The target is a DUF218 domain-containing protein from Cytophagales.

Target sequence: MRIILVLGSPNSNDGVLSEMAESRVKVCLSLYEKENTCIILTGGYGTHFNVTEKPHAFYLKEALLKNGIPESAILSLVESRHSVEDATESKSIIEEINPEEVLVVTSDYHLQRAKIIFSAVFSQSEIFKFIPASSEKVDSKILRPLLDHEKTAVKDLIENGVRF

Starting nanobody, numbered sequentially along the chain: EVQLLESGGGEVQPGGSLRLSCAASGFTFSDHPMSWYRQAPGKQREWVSTIGFRGFIEKAESVKGRFTISRDNAKNTLYLQMSSLRAEDTAVYYCAKPKLRIYYTNRPSYMYWGQGTLVTVKP

Co-folded model of the target and the binder:
């Protein structure tokens, strides 16, 4: 049994997935193996993240279902409020399943921060594989602030640890 | 302590209607998604419907158009209005609250459960 854990990213005020989120969906589709894969989707709400009445993870679910993923493969929608909760709110689910591997899908610019957070939350890090979704098609005006944020956030995590 | 107390089950003829209620306590009801699940004899517990704390409703395909979940946050009460009932709807119906920050899961172990209320639809 393997888990694909797709981390959420901002959506529009109308619930439209960003290019970052679409790239993550595309990677999830490419990794999916019928009968051996469960999918966990993350992302709830936030002022600069998702202001709609549906959790961000629901929009990821819709995209996966439209592309042929069976509803039975979708294990959980996690209403995480930030990157640390992507890990902490998934922990009990992952540990109960005791999978052979967890494929963490997130954008290429977020991988380093995701690795730090998941290493702090999970004691058995060897089952985790971090799979990048390309951000090359993301508009530079959107991407530049994300890169700057990641640089600052990673520095803070290294210096101060993960804050729960 | 989280407590969930279902009521409103009973026997009904095919095509009939029932309204289930779930009185909730031990947590801030308005801050959490709430769900109904059901378990038919000899079957696994299955998801029926969820209502989010912002009011978004999702339903299983098998009950779409026939069942309506709702909540009254002032009374800490979750409801399931069932109509056009069929024999295959016969089950114990359970009120559920997630243990985690989860809108939906297909794994029952991550929920707090009520004791259930039996709905029997006569053949």
């Amino acid at each position: 049994m393997r888990i694909i854990l797709v981390l959420g990213s901002p959506n529009s005020n109308d619930g439209v997935l960003s290019e970052m989120a679409e790239s993550r969906v595309k990677v999830c589709l490419s990794l999916y193996e019928k009968e051996n894969t469960c999918i966990i989707l993350t992302g709830g709400y936030g002022t600069h993240f998702n202001v709609t009445e549906k959790p961000h993870a629901f929009y990821l679910k819709e995209a996966l279902l439209k592309n042929g993923i069976p509803e039975s493969a979708i294990l959980s929608l996690v209403e995480s409020r930030h990157s640390v909760e992507d890990a902490t709110e998934s922990k009990s689910i992952i540990e109960e399943i005791n999978p052979e591997e967890v494929l963490v899908v997130t954008s290429d610019y977020h991988l380093q921060r995701a690795k730090i957070i998941f290493s702090a939350v999970f004691s058995q890090s060897e089952i985790f594989k971090f799979i990048p979704a390309s951000s090359e098609k993301v508009d530079s005006k959107i991407l530049r602030p994300l890169l700057d944020h990641e640089k600052t956030a990673v520095k803070d995590l290294i210096e101060n640890g993960v804050r729960f | 302590e989280v407590q969930l107390l279902e009521s409103g089950g009973g026997e009904v003829q095919p095509g009939g209607s029932l309204r289930l209620s779930c009185a909730a306590s031990g947590f801030t009801f308005s801050d959490h998604p709430m769900s109904w699940y059901r378990q038919a004899p000899g079957k696994q517990r299955e998801w029926v419907s969820t209502i989010g704390f912002r009011g978004f409703i999702e339903k299983a395909e098998s009950v779409k158009g026939r069942f309506t979940i709702s909540r009254d946050n002032a009374k800490n009460t979750l409801y399931l209005q069932m109509s056009s009932l069929r024999a295959e709807d016969t089950a114990v119906y359970y009120c559920a609250k997630p243990k985690l920050r989860i809108y939906y899961t297909n794994r029952p172990s991550y929920m707090y459960w009520g004791q259930g209320t039996l709905v029997t639809v006569k053949p």

All structures and binding outcomes here were predicted computationally, and none has been measured.

Round 1 paired R54H with F56I, which seemed to hurt predicted binding badly. In the starting binder's CDR2, Arg54 had rested against target Tyr45 and Glu53 and hydrogen-bonded to the backbone of Thr52, while binder Phe56 covered target Glu53, Lys54 and Phe58. The variant could not be placed reliably on the target. Both replacements may have lacked the necessary reach, but their effects could not be separated.

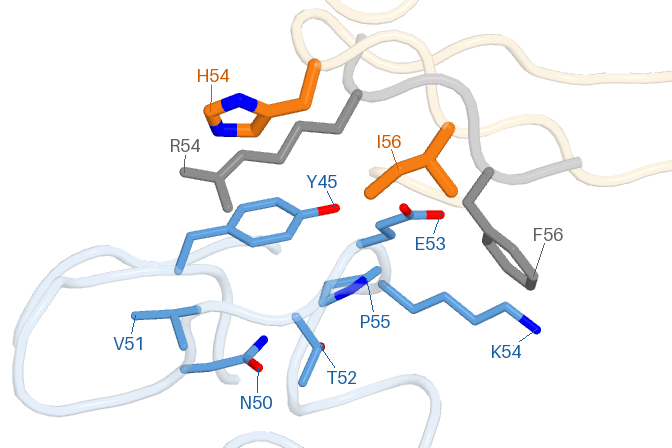
R54H and F56I near target Tyr45, Thr52, Glu53 and Lys54, with old side chains in gray, new ones in orange and target residues in blue. These views use one predicted model apiece and draw its polar contacts as dashes; a bond that most other predictions lack is treated as absent in the text.

Round 2 tried Y104R in CDR3, and here predicted binding rose. The tyrosine had leaned on target Leu77. Arginine gave up that packing but kept the main-chain hydrogen bond to Leu77 and formed a salt bridge with target Glu71. The new charge pair apparently outweighed the cost of sitting near the target's positive Lys61. Y104R was carried forward.

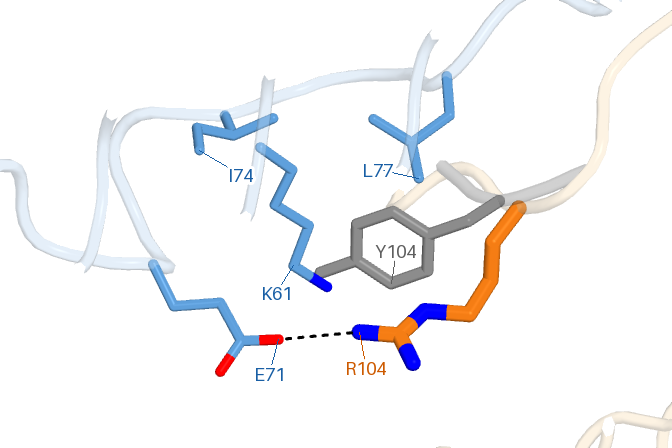
Y104R with target Lys61, Glu71, Ile74 and Leu77.

For the L100Y and R107D variant in round 3, modelled binding deteriorated sharply. In the running best, Leu100 touched target Ile93, and binder Arg107 formed a salt bridge with target Glu96. No dependable complex emerged. Aspartate might have been repelled by Glu96, or tyrosine might have been too bulky beside Ile93.

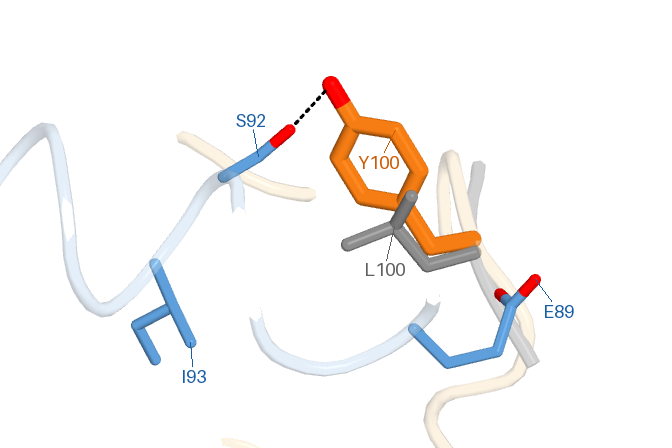
L100Y with target Glu89, Ser92 and Ile93.

Relative to the running best, R54W in round 4 was predicted to strongly disfavor complex formation. This time binder Arg54 changed alone, and that was enough to leave the binding arrangement uncertain. Tryptophan could in principle lie against target Tyr45, but its rigid ring probably could not also reproduce arginine's hydrogen bond to the backbone of target Thr52.

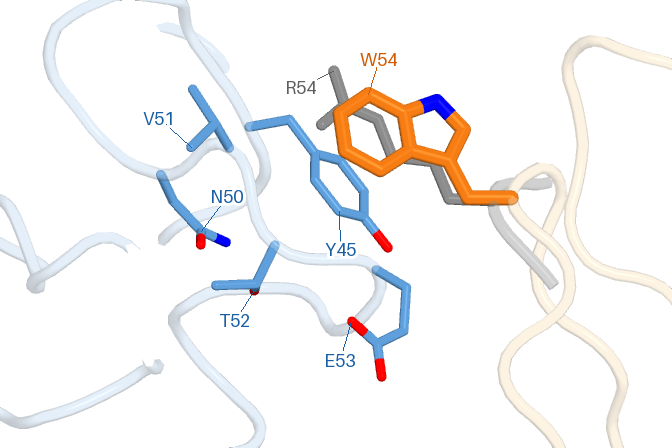
R54W with target Tyr45 and the stretch from Asn50 to Glu53.

In round 5, R104L greatly hindered computed binding and gave no trustworthy placement. Leucine cannot form the salt bridge that binder Arg104 had made with target Glu71, so the result suggested that a hydrophobic side chain was a poor substitute for that charge.

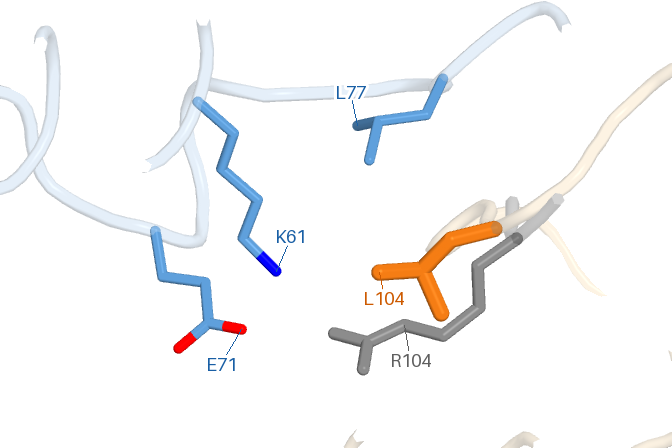
R104L with target Lys61, Glu71 and Leu77.

With Y103V in place in round 6, the binder was expected to bind far worse. Its Tyr103 had spread across target Pro55, Leu77 and Glu79 while pairing with the backbone of Leu77. The variant's own contacts were unresolved, but valine was probably too small to span that surface.

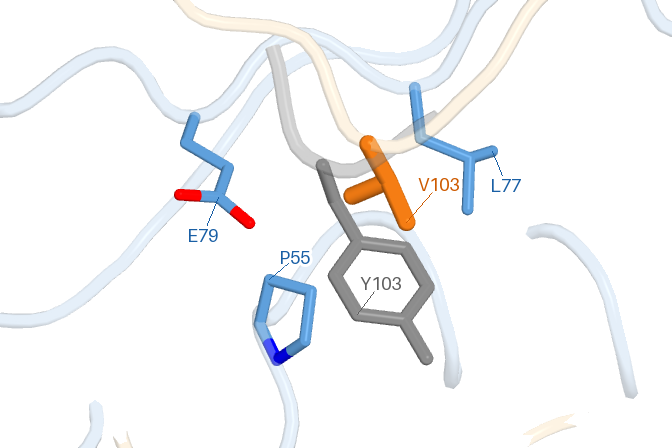
Y103V with target Pro55, Leu77 and Glu79.

Round 7 combined F53L and R101T, which appeared to do heavy damage to predicted binding. Binder Phe53 had lain against target Tyr45. Binder Arg101 had formed a salt bridge with target Glu85, run alongside Arg81 and Glu89, and used its backbone to hydrogen-bond with Glu79 and Glu89. Threonine lacks arginine's length and charge, and leucine lacks an aromatic face. Either loss could have mattered, and there was no reliable structure to inspect.

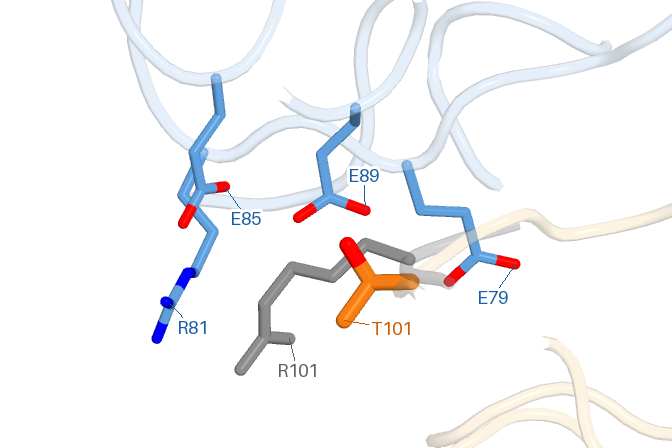
R101T with target Glu79, Arg81, Glu85 and Glu89.

Round 8 introduced L100R and Y103I, and here computed binding fell steeply. Binder Arg100 traded leucine's contact with target Ile93 for packing and a salt bridge with target Glu89. Binder Ile103 still touched target Leu77 and Glu79 but no longer reached Pro55. Elsewhere, CDR2 gained contact with Pro55 and lost its packing against target Glu53. The added salt bridge apparently could not make up for what the pair had lost.

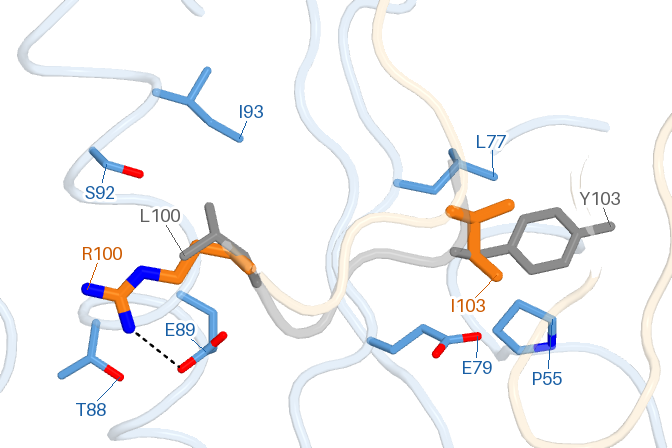
L100R and Y103I with target Pro55, Leu77, Glu79, Glu89 and Ile93.

For the I102L variant in round 9, binding to the target was predicted to improve. Isoleucine had contacted target Ile93 on a helix, and leucine kept that contact while also reaching target Val78 on a strand. The two side chains are the same size, so moving the branch point outward probably gave a better fit between these hydrophobic residues. I102L joined Y104R in the running best.

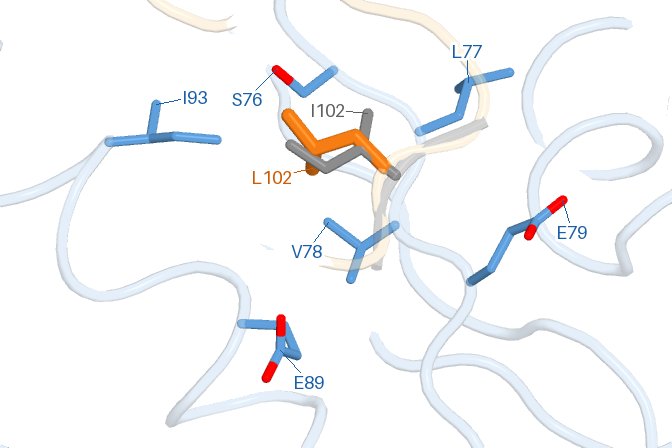
I102L with target Ser76 through Glu79, Glu89 and Ile93.

Compared with that running best, R54M with R101Q in round 10 seemed to strongly disfavor the modelled complex. No convincing bound arrangement was found. Both replacements are fairly long and flexible, but neutral. Glutamine could not keep the salt bridge to target Glu85, and methionine may have been less suitable than arginine beside target Tyr45 and the acidic Glu53.

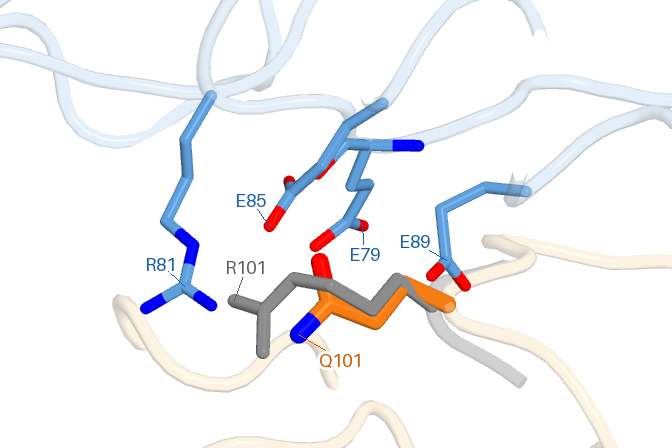
R101Q with target Glu79, Arg81, Glu85 and Glu89.

In round 11, R101K together with Y110P severely hindered predicted binding, leaving the interface undefined. Lysine kept the positive charge that had paired with target Glu85, though without arginine's broad hydrogen-bonding group. Proline removed a ring that had rested on target Ser92, Ile93 and Glu96, along with a hydrogen bond to the Ser92 backbone, and it may also have bent CDR3. Whether lysine alone would have been tolerated remained open.

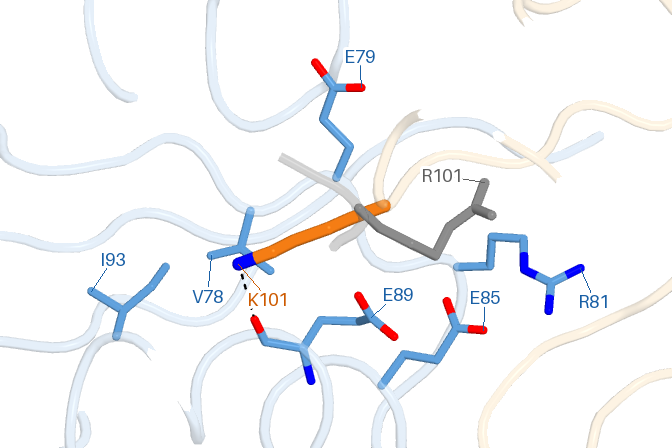
R101K with target Glu79, Arg81, Glu85 and Glu89.

With P33S and T105Y in place in round 12, the binder was expected to bind better. In CDR1, Pro33 had only grazed target Glu79, whereas serine hydrogen-bonded to it. Binder Tyr105 gave up threonine's hydrogen bonds to target Leu75 and Ser76, but lay across Leu75, Ser76 and Ile93 and hydrogen-bonded to Glu96. A ring tipped with a hydroxyl seemed well suited to a hydrophobic patch with an acidic edge.

Other contacts shifted too. Binder Arg54 gained a hydrogen bond to the backbone of target Val51, and binder Glu58 regained a salt bridge with target Lys61, while binder Arg107 lost its bridge to target Glu96. Neither mutation could be credited alone, and both were carried forward.

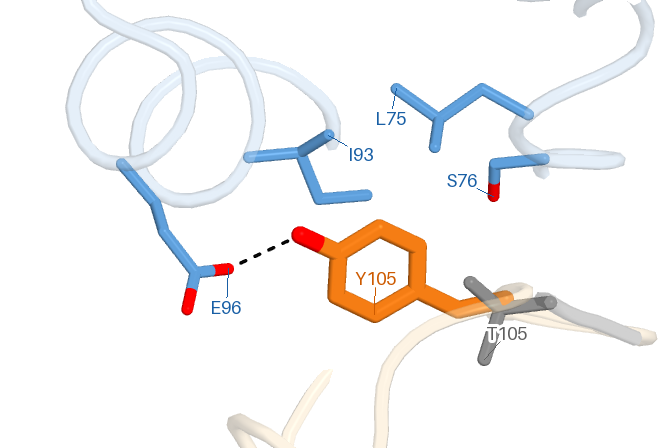
T105Y with target Leu75, Ser76, Ile93 and Glu96.

Round 13 tested R104M, which seemed to hurt computed binding a great deal. Methionine preserved the main-chain hydrogen bonds to target Ser76 and Leu77 and added packing against Leu77, but the salt bridge to target Glu71 was gone. Since tyrosine, leucine and methionine all fared worse than arginine, charge was the likeliest explanation.

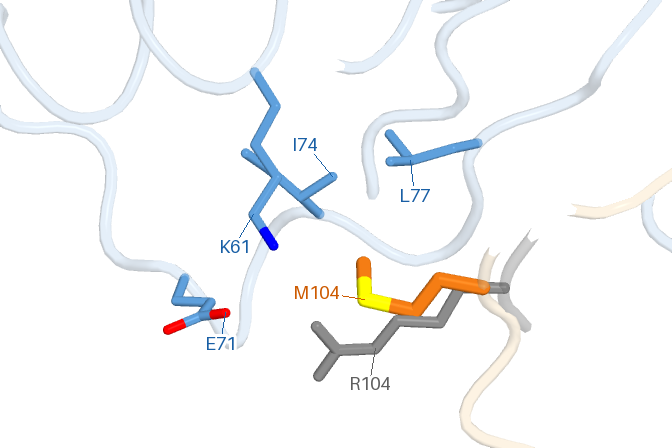
R104M with target Lys61, Glu71, Ile74 and Leu77.

Round 14 made the R54F mutation, and here predicted binding dropped sharply, with no credible placement. Phenylalanine's side chain cannot donate the hydrogen bonds that arginine had made to the backbone of target Val51 and Thr52. As with tryptophan, an aromatic ring apparently could not replace a long, flexible donor.

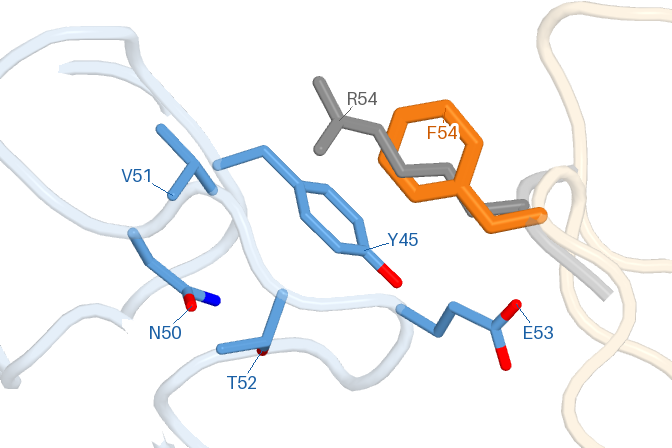
R54F with target Tyr45, Val51, Thr52 and Glu53.

For the F56Q variant in round 15, modelled binding deteriorated greatly. Binder Phe56 had nestled against target Glu53, Lys54, Pro55 and Phe58. The new complex was too uncertain to interpret, but a polar, flexible glutamine probably could not supply the same broad nonpolar face.

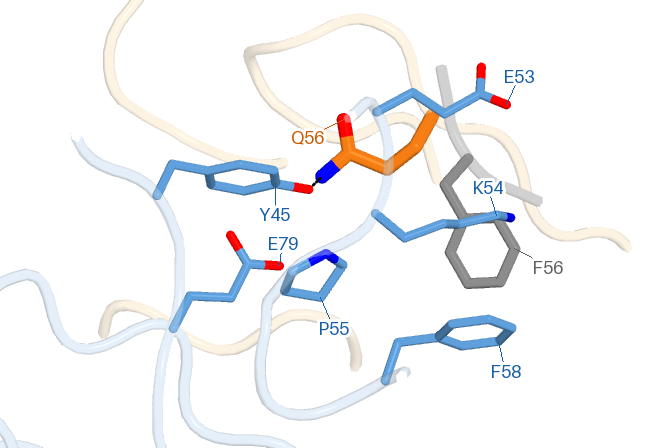
F56Q with target Glu53, Lys54, Pro55 and Phe58.

The best design overall came from round 12 and carried P33S, I102L, Y104R and T105Y. It was predicted to bind far better than the start, with a confidently modelled interface.

Final sequence: EVQLLESGGGEVQPGGSLRLSCAASGFTFSDHSMSWYRQAPGKQREWVSTIGFRGFIEKAESVKGRFTISRDNAKNTLYLQMSSLRAEDTAVYYCAKPKLRLYRYNRPSYMYWGQGTLVTVKP

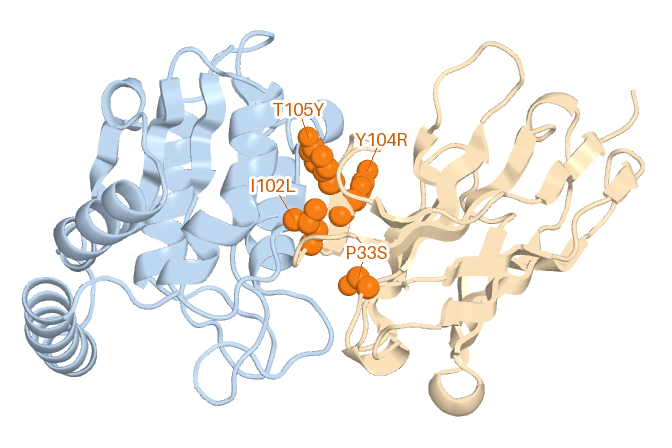
The whole final complex, with the target in pale blue, the binder in pale orange and the side chains that differ from the start as orange spheres.

Against this target, the predictions favored a CDR3 whose backbone paired with target Leu75, Leu77 and Glu79 and whose side chains fitted the surrounding surface. That meant leucine at binder position 102 for target Val78 and Ile93, tyrosine at 103 reaching target Pro55, and arginine at 104 for target Glu71. In CDR2, they favored arginine at 54 to hydrogen-bond with the target's loop backbone and phenylalanine at 56 to cover the patch around target Pro55 and Phe58.

Binder Ser33 and Tyr105 were favored as a pair, offering hydroxyls to target Glu79 and Glu96. Binder Phe53, Leu100, Arg101, Arg107 and Tyr110 looked worth keeping, though each was changed only alongside another mutation. The clearest things to avoid, by these predictions, were aromatic rings at binder position 54, a polar replacement for the ring at 56, small branched side chains at 103 and loss of the positive charge at 104.